# Mutating a minibinder against a pentapeptide repeat protein

The target is a pentapeptide repeat-containing protein from the Chryseobacterium group.

Target sequence: MNYFSDQKFTKISTEKLEKADYENCIFTECNFANQDLSDFKFSDCDFKDCDFSNAKIHQTAFRDVVFKNCKMIGLSFDDAHSFNISFKFEGCLLNHSSFYQLDIRKTVFKNCSLQEVDFTEANLSNSFFDDSNLTNAVFDRTILDQANLKNAINFSIDPSKNQLKKTKFAKDNLSGLLDQLQIIIE

Starting binder: MTVKEQVEATIQQIRNVLAGEPAYEAEHGEEAAAKVGKAFYQRRKYLRGILVKLIQLKERLEAAQ

All structures and effects on binding described here come from computational prediction, not from laboratory measurement.

## p.Glu25Gln + p.Tyr41Ile

How does predicted binding shift, if at all, with p.Glu25Gln + p.Tyr41Ile? It shifts downward. The binder loses a negative charge on helix 1 and an aromatic ring with its hydroxyl on helix 2. Neither design is placed reliably on the target, so contacts cannot explain the drop. The starting binder remains the reference, the best design so far.

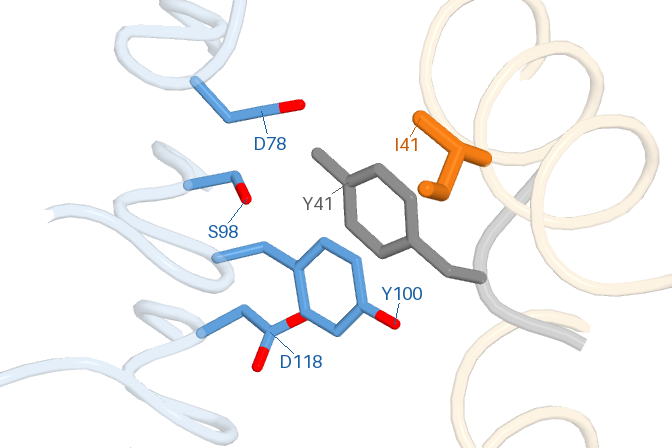
Binder mutation p.Tyr41Ile, with the old side chain gray, the new one orange, and target Asp78, Ser98, Tyr100 and Asp118 blue. Throughout, dashed lines are the polar contacts of just the one model drawn; only those that persist from model to model count as bonds in the text.

## p.Pro22Ala

Is the p.Pro22Ala mutant predicted to bind more strongly than the reference? No, more weakly. Alanine usually suits a helix better than proline, but this helix 1 mutation leaves the binder's placement uncertain and is dropped.

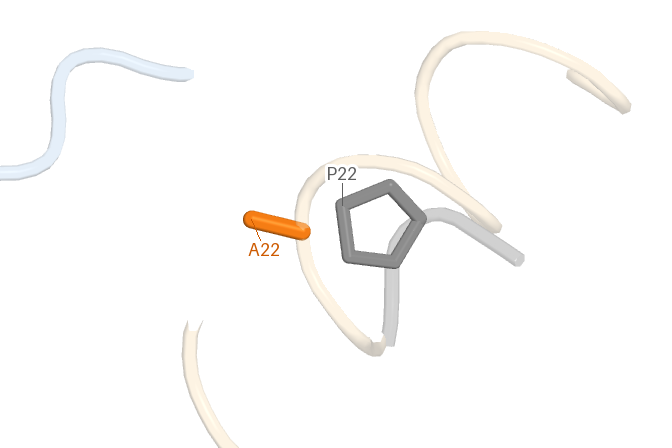
Binder mutation p.Pro22Ala, with no target residue close enough to draw.

## p.Leu51His

How does p.Leu51His alter the way the binder recognises the target? Predicted recognition worsens. A polar ring replaces a hydrophobic side chain on helix 2, with no dependable complex to show why that matters. Leucine stays.

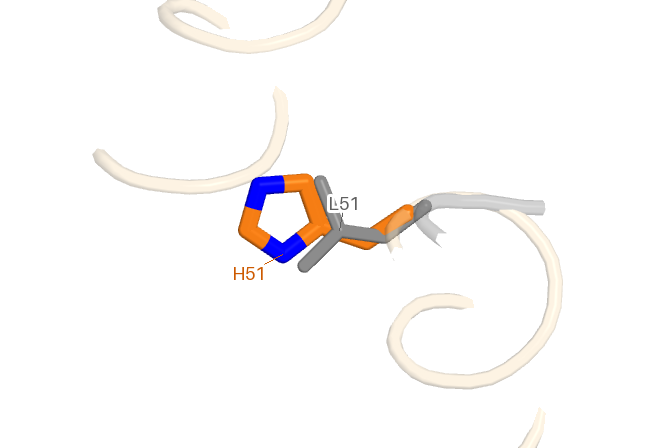
Binder mutation p.Leu51His, with the old binder overlaid on the new pose and no target residue in range.

## p.Gly37Met + p.Lys45Leu

Does computed binding rise after p.Gly37Met + p.Lys45Leu? No, it falls. Helix 2 gains two hydrophobic side chains and loses a positive charge. Docking remains unresolved, and the pair is discarded without either mutation being singled out.

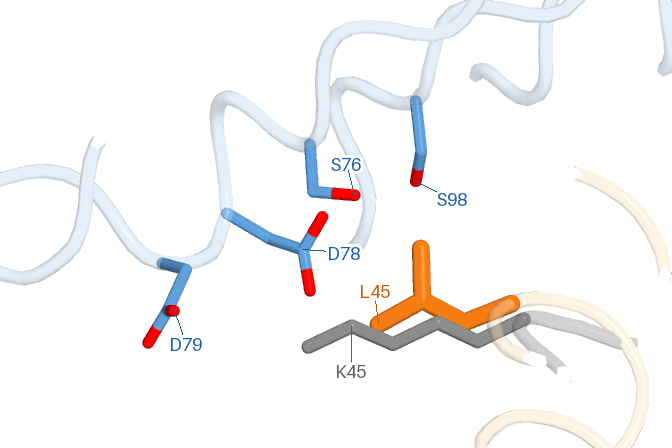
Binder mutation p.Lys45Leu, with target Ser76, Asp78, Asp79 and Ser98.

## p.Lys45His

Is p.Lys45His enhancing, neutral or detrimental for predicted affinity? Detrimental. Histidine is shorter than lysine and mostly uncharged. Both mutants lacking the binder's Lys45 have fared worse, hinting that its charge is useful, though no trustworthy contacts support this yet. Lysine is kept.

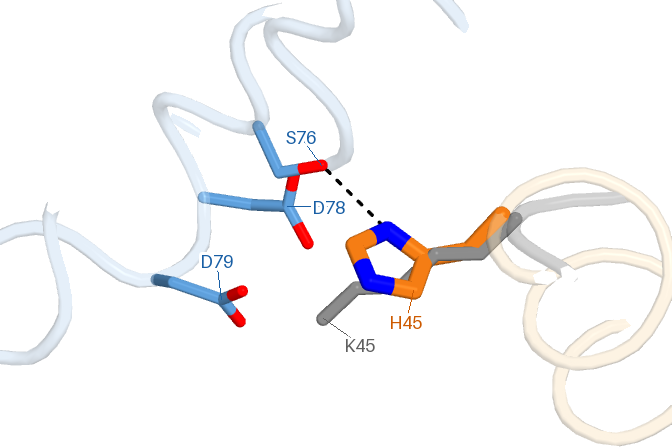
Binder mutation p.Lys45His, with target Ser76, Asp78 and Asp79.

## p.Arg48Gly

Which way, if any, does modelled binding shift with p.Arg48Gly? Downward, so the reference stands. Glycine removes a long, positive side chain and may loosen helix 2, but the complex is too uncertain to tell these effects apart.

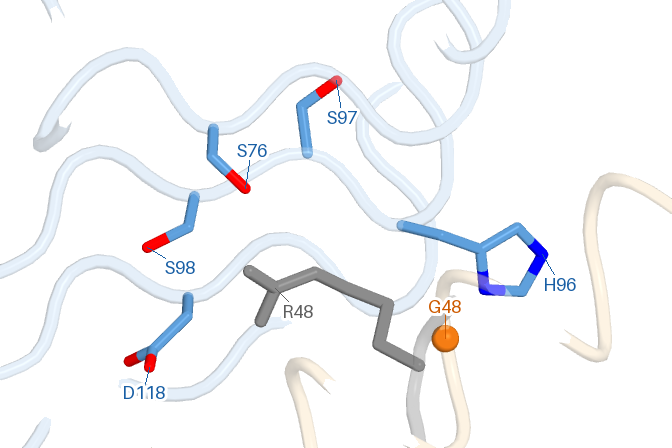
Binder mutation p.Arg48Gly, with target Ser76, His96, Ser98 and Asp118.

## p.Tyr41Lys

Is the p.Tyr41Lys mutant expected to be a stronger binder than the reference? No, a weaker one. A flexible, charged chain seems a poor substitute for the binder's aromatic Tyr41, although there is again no reliable interface to inspect. Tyrosine stays.

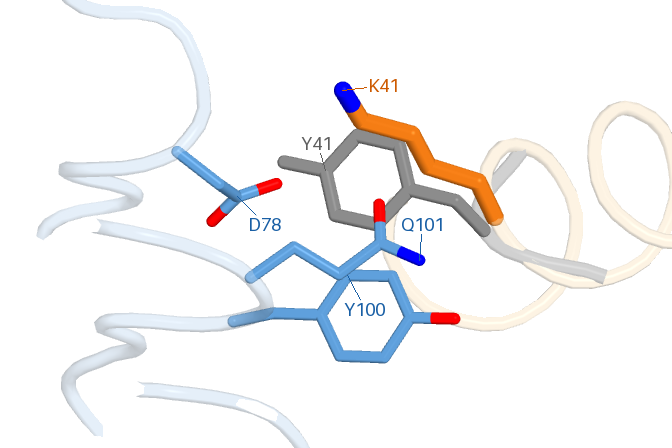
Binder mutation p.Tyr41Lys, with the old binder overlaid on the new pose beside target Asp78, Tyr100 and Gln101.

## p.Leu18Phe

What does p.Leu18Phe do to recognition of the target? Predicted recognition improves, and this mutant becomes the reference. The binder now has a credible placement, with its Lys45 forming salt bridges to target Asp78 and Asp79. Yet the new phenylalanine on helix 1 makes no consistent contact with the target, so direct interaction does not explain the gain.

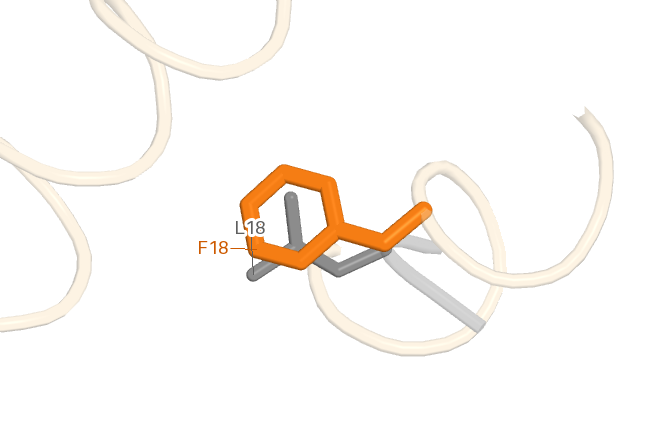
Binder mutation p.Leu18Phe, with no target residue near enough to show.

## p.Lys45Arg + p.Arg48Gln

Does predicted binding rise after p.Lys45Arg + p.Arg48Gln? No, it falls steeply. In the reference, binder Lys45 pairs with target Asp78 and Asp79. Binder Arg48 forms a salt bridge with target Asp118, rests against target His96 and hydrogen-bonds to its backbone.

The mutant loses its reliable placement and is discarded. Position 45 stays positive while position 48 turns neutral, making the latter a plausible cause, but the two effects are not separated.

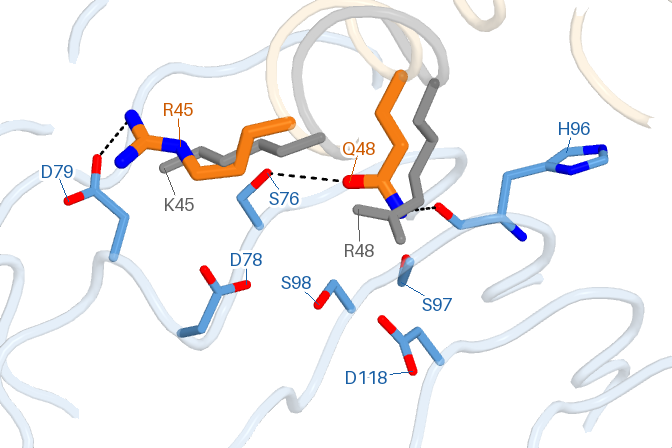
Binder mutations p.Lys45Arg + p.Arg48Gln, with target Asp78, Asp79, His96 and Asp118.

## p.Glu25Gln + p.Arg48Phe

For modelled affinity, is p.Glu25Gln + p.Arg48Phe enhancing, neutral or detrimental? Strongly detrimental. Binder Glu25 sits near the like-charged target Asp140 but pairs with target Lys161, so glutamine gives up an attraction along with a repulsion. Phenylalanine cannot reproduce the salt bridge of binder Arg48. Either loss may explain why docking becomes uncertain again, and neither mutation is kept.

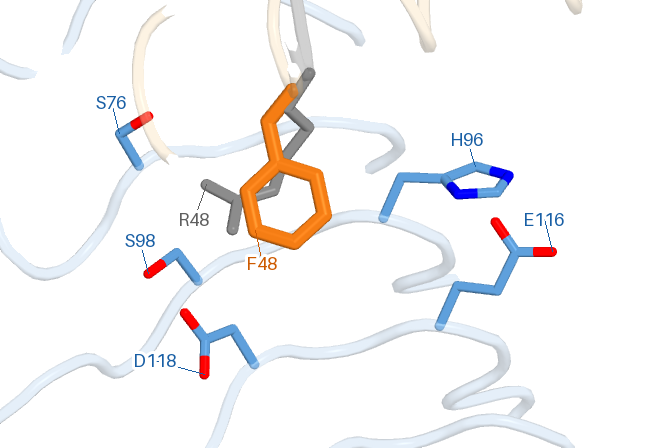
Binder mutation p.Arg48Phe, with target Ser76, His96, Glu116 and Asp118.

## p.Phe18Lys + p.Arg43Glu

Can you tell how predicted binding shifts, if at all, with p.Phe18Lys + p.Arg43Glu? It shifts sharply upward, and both mutations enter the reference. Where phenylalanine had no lasting partner, binder Lys18 lies against target Val138 and Asp140 and forms a salt bridge with the aspartate. Its long chain and positive tip appear to suit this patch despite the nearby target Arg141.

Binder Ile11 now meets target His96, and binder Glu21 pairs with target Arg141. Binder Glu25 leaves target Asp140 and Lys161, while binder Arg48 loses its backbone hydrogen bond to target His96. Position 43 on helix 2 has no persistent target contact before or after, which points toward lysine as the cause without proving it.

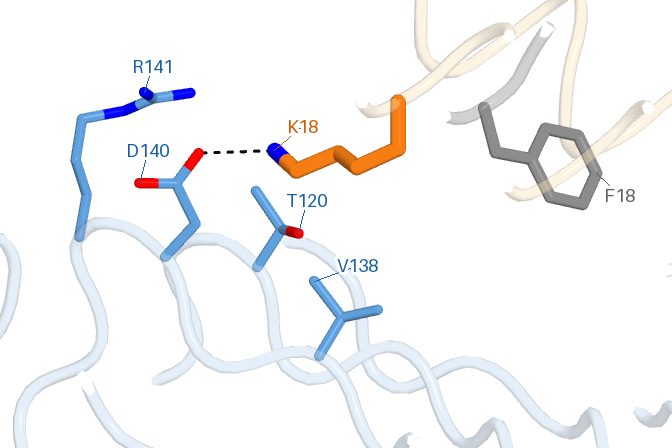
Binder mutation p.Phe18Lys, with target Thr120, Val138, Asp140 and Arg141.

## p.Ile55Trp

Is the p.Ile55Trp mutant a stronger binder than the reference in the prediction? No, it is roughly equivalent. Both side chains reach from helix 2 to target Ile73, so the larger ring seems to add little to this hydrophobic contact. Isoleucine is retained.

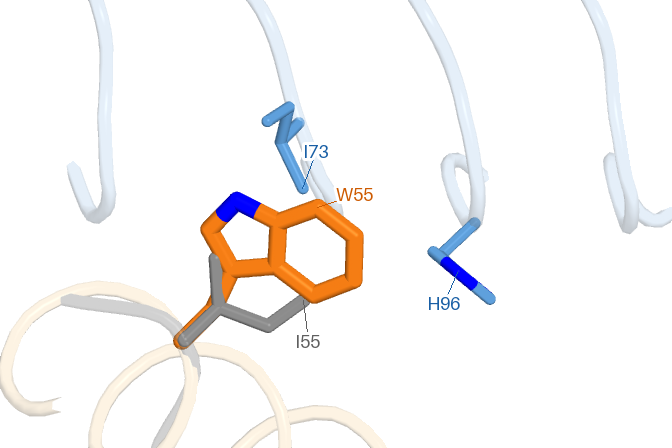
Binder mutation p.Ile55Trp, with target Ile73 and His96.

## p.Lys18Phe + p.Lys53Ser

How does p.Lys18Phe + p.Lys53Ser alter recognition? Modelled recognition worsens greatly, and the pair is rejected. Binder Phe18 fails to hold target Val138 and Asp140, binder Ile11 leaves target His96, and binder Arg48 loses target Gly74 and Asp78. Position 53 on helix 2 only grazes target Asn54 as either lysine or serine, so position 18 is the likelier cause.

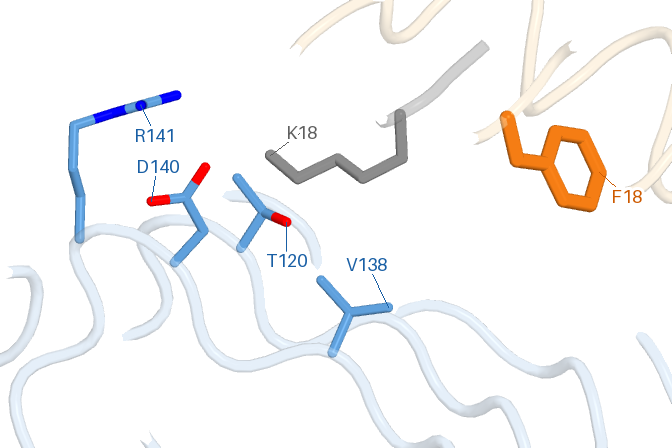
Binder mutation p.Lys18Phe, with target Thr120, Val138, Asp140 and Arg141.

## p.Glu21Ser

Does binding rise in the model after p.Glu21Ser? No, it falls a long way. On helix 1, binder Glu21 pairs with target Arg141 while tolerating the negative target Asp140. The short, neutral serine engages neither. Binder Glu25 takes over the salt bridge, but binder Lys18 and Ile11 lose their packing. Glutamate, which apparently helps position this helix, stays.

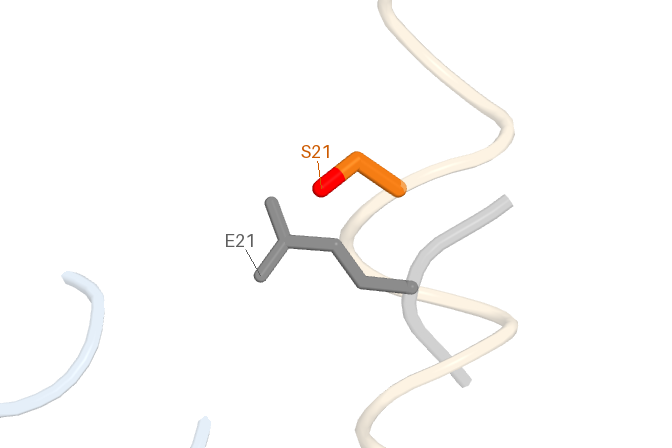
Binder mutation p.Glu21Ser, with the old binder overlaid on the new pose and no target residue in range.

## p.Ile11Val + p.Lys18Ile

Would you class p.Ile11Val + p.Lys18Ile as enhancing, neutral or detrimental for predicted affinity? It is highly detrimental. The smaller binder Val11 no longer holds target His96, and the uncharged binder Ile18 loses target Val138 and Asp140. New packing by binder Arg48 and Val52 does not compensate. Either mutation could contribute, and both are dropped.

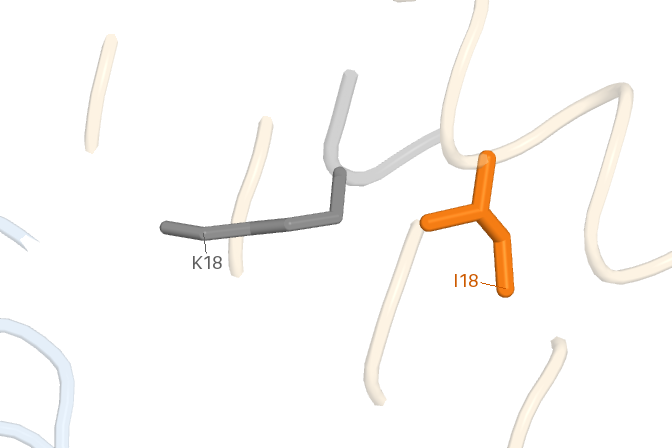
Binder mutation p.Lys18Ile, with the old binder overlaid on the new pose and no target residue close enough to draw.

## p.Tyr41His

How, if at all, does computed binding shift with p.Tyr41His? It shifts downward. Binder Tyr41 hydrogen-bonds to target Asp78 and Ser98 and nestles against both, as well as target Tyr100. Histidine preserves the Asp78 bond and Tyr100 contact but loses Ser98, perhaps through its shorter reach. Binder Lys45 and Arg48 also lose their salt bridges to target Asp78. Tyrosine is kept.

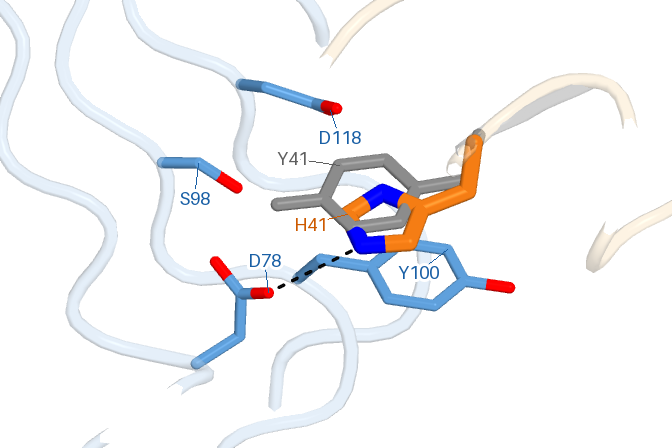
Binder mutation p.Tyr41His, with target Asp78, Ser98, Tyr100 and Asp118.

## p.Lys18Ile

Is p.Lys18Ile alone predicted to give a stronger binder than the reference? No, a much weaker one. The contacts with target Val138 and Asp140 vanish, and binder Ile11 leaves target His96 even though it is unmutated. Binder Arg48 again loses target Gly74 and Asp78. This mutant isolates the value of Lys18, which stays and seems to set how both helices sit.

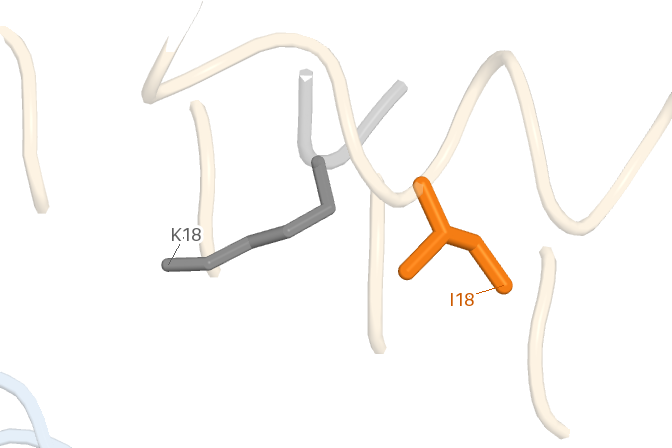
Binder mutation p.Lys18Ile, with the old binder superimposed on the new pose and no target residue in range.

## p.Arg15Glu + p.Glu21Asn

How does recognition respond to p.Arg15Glu + p.Glu21Asn? It is predicted to worsen greatly, so the reference is unchanged. Reversing the charge at position 15 on helix 1 turns a salt bridge with target Glu116 into a meeting of like charges. Binder Asn21 also loses target Arg141, and binder Lys18 loses its packing. Since serine at position 21 was very costly alone, the charge reversal's share is unknown.

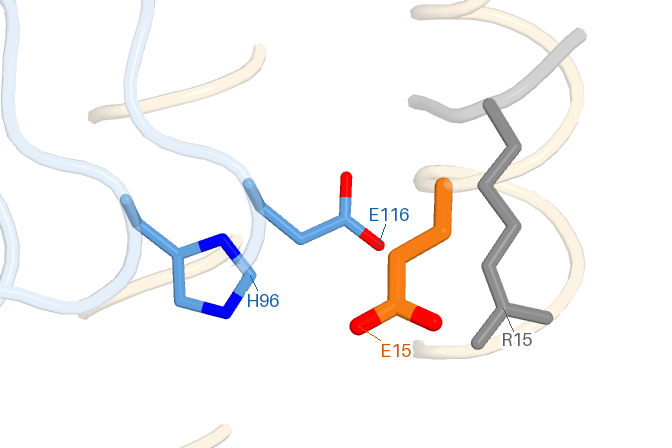
Binder mutation p.Arg15Glu, with the old binder overlaid on the new pose beside target His96 and Glu116.

## p.Leu18Lys + p.Arg43Glu and what the target wants

The best design overall differs from the start by p.Leu18Lys + p.Arg43Glu. It is predicted to bind far better, through a confidently modelled interface.

Final binder: MTVKEQVEATIQQIRNVKAGEPAYEAEHGEEAAAKVGKAFYQERKYLRGILVKLIQLKERLEAAQ

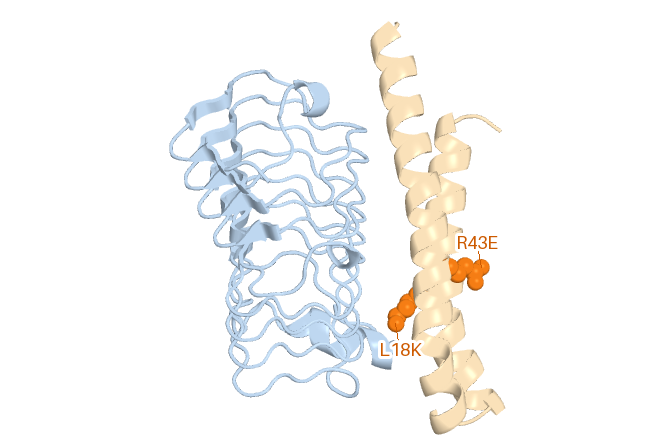
The whole final complex, with the target pale blue, the binder pale orange and the side chains of p.Leu18Lys + p.Arg43Glu as orange spheres.

On helix 1, the predictions favor complementary charges: binder Lys18 for target Asp140, and binder Glu21 for target Arg141. Binder Arg15 pairs with target Glu116 and binder Ile11 touches target His96, though neither is tested alone.

On helix 2, they favor tyrosine at position 41 for target Asp78, Ser98 and Tyr100, with long, positive side chains at 45 and 48 for the target's acidic Asp78 and Asp79 patch. Position 55 accepts isoleucine or tryptophan against target Ile73, and binder Leu51 and Val52 add packing. Binder Arg44, Gln56 and Glu59 meet target Asp118, Asn34 and Lys71 respectively, but are never varied. Binder Glu43 has no demonstrated role.

The predictions argue against trading the binder's Lys18 for a hydrophobic residue, neutralising positions 21, 45 or 48, or replacing Tyr41. They favor matching the charges on the target's loops and short helical patch over simply adding bulk.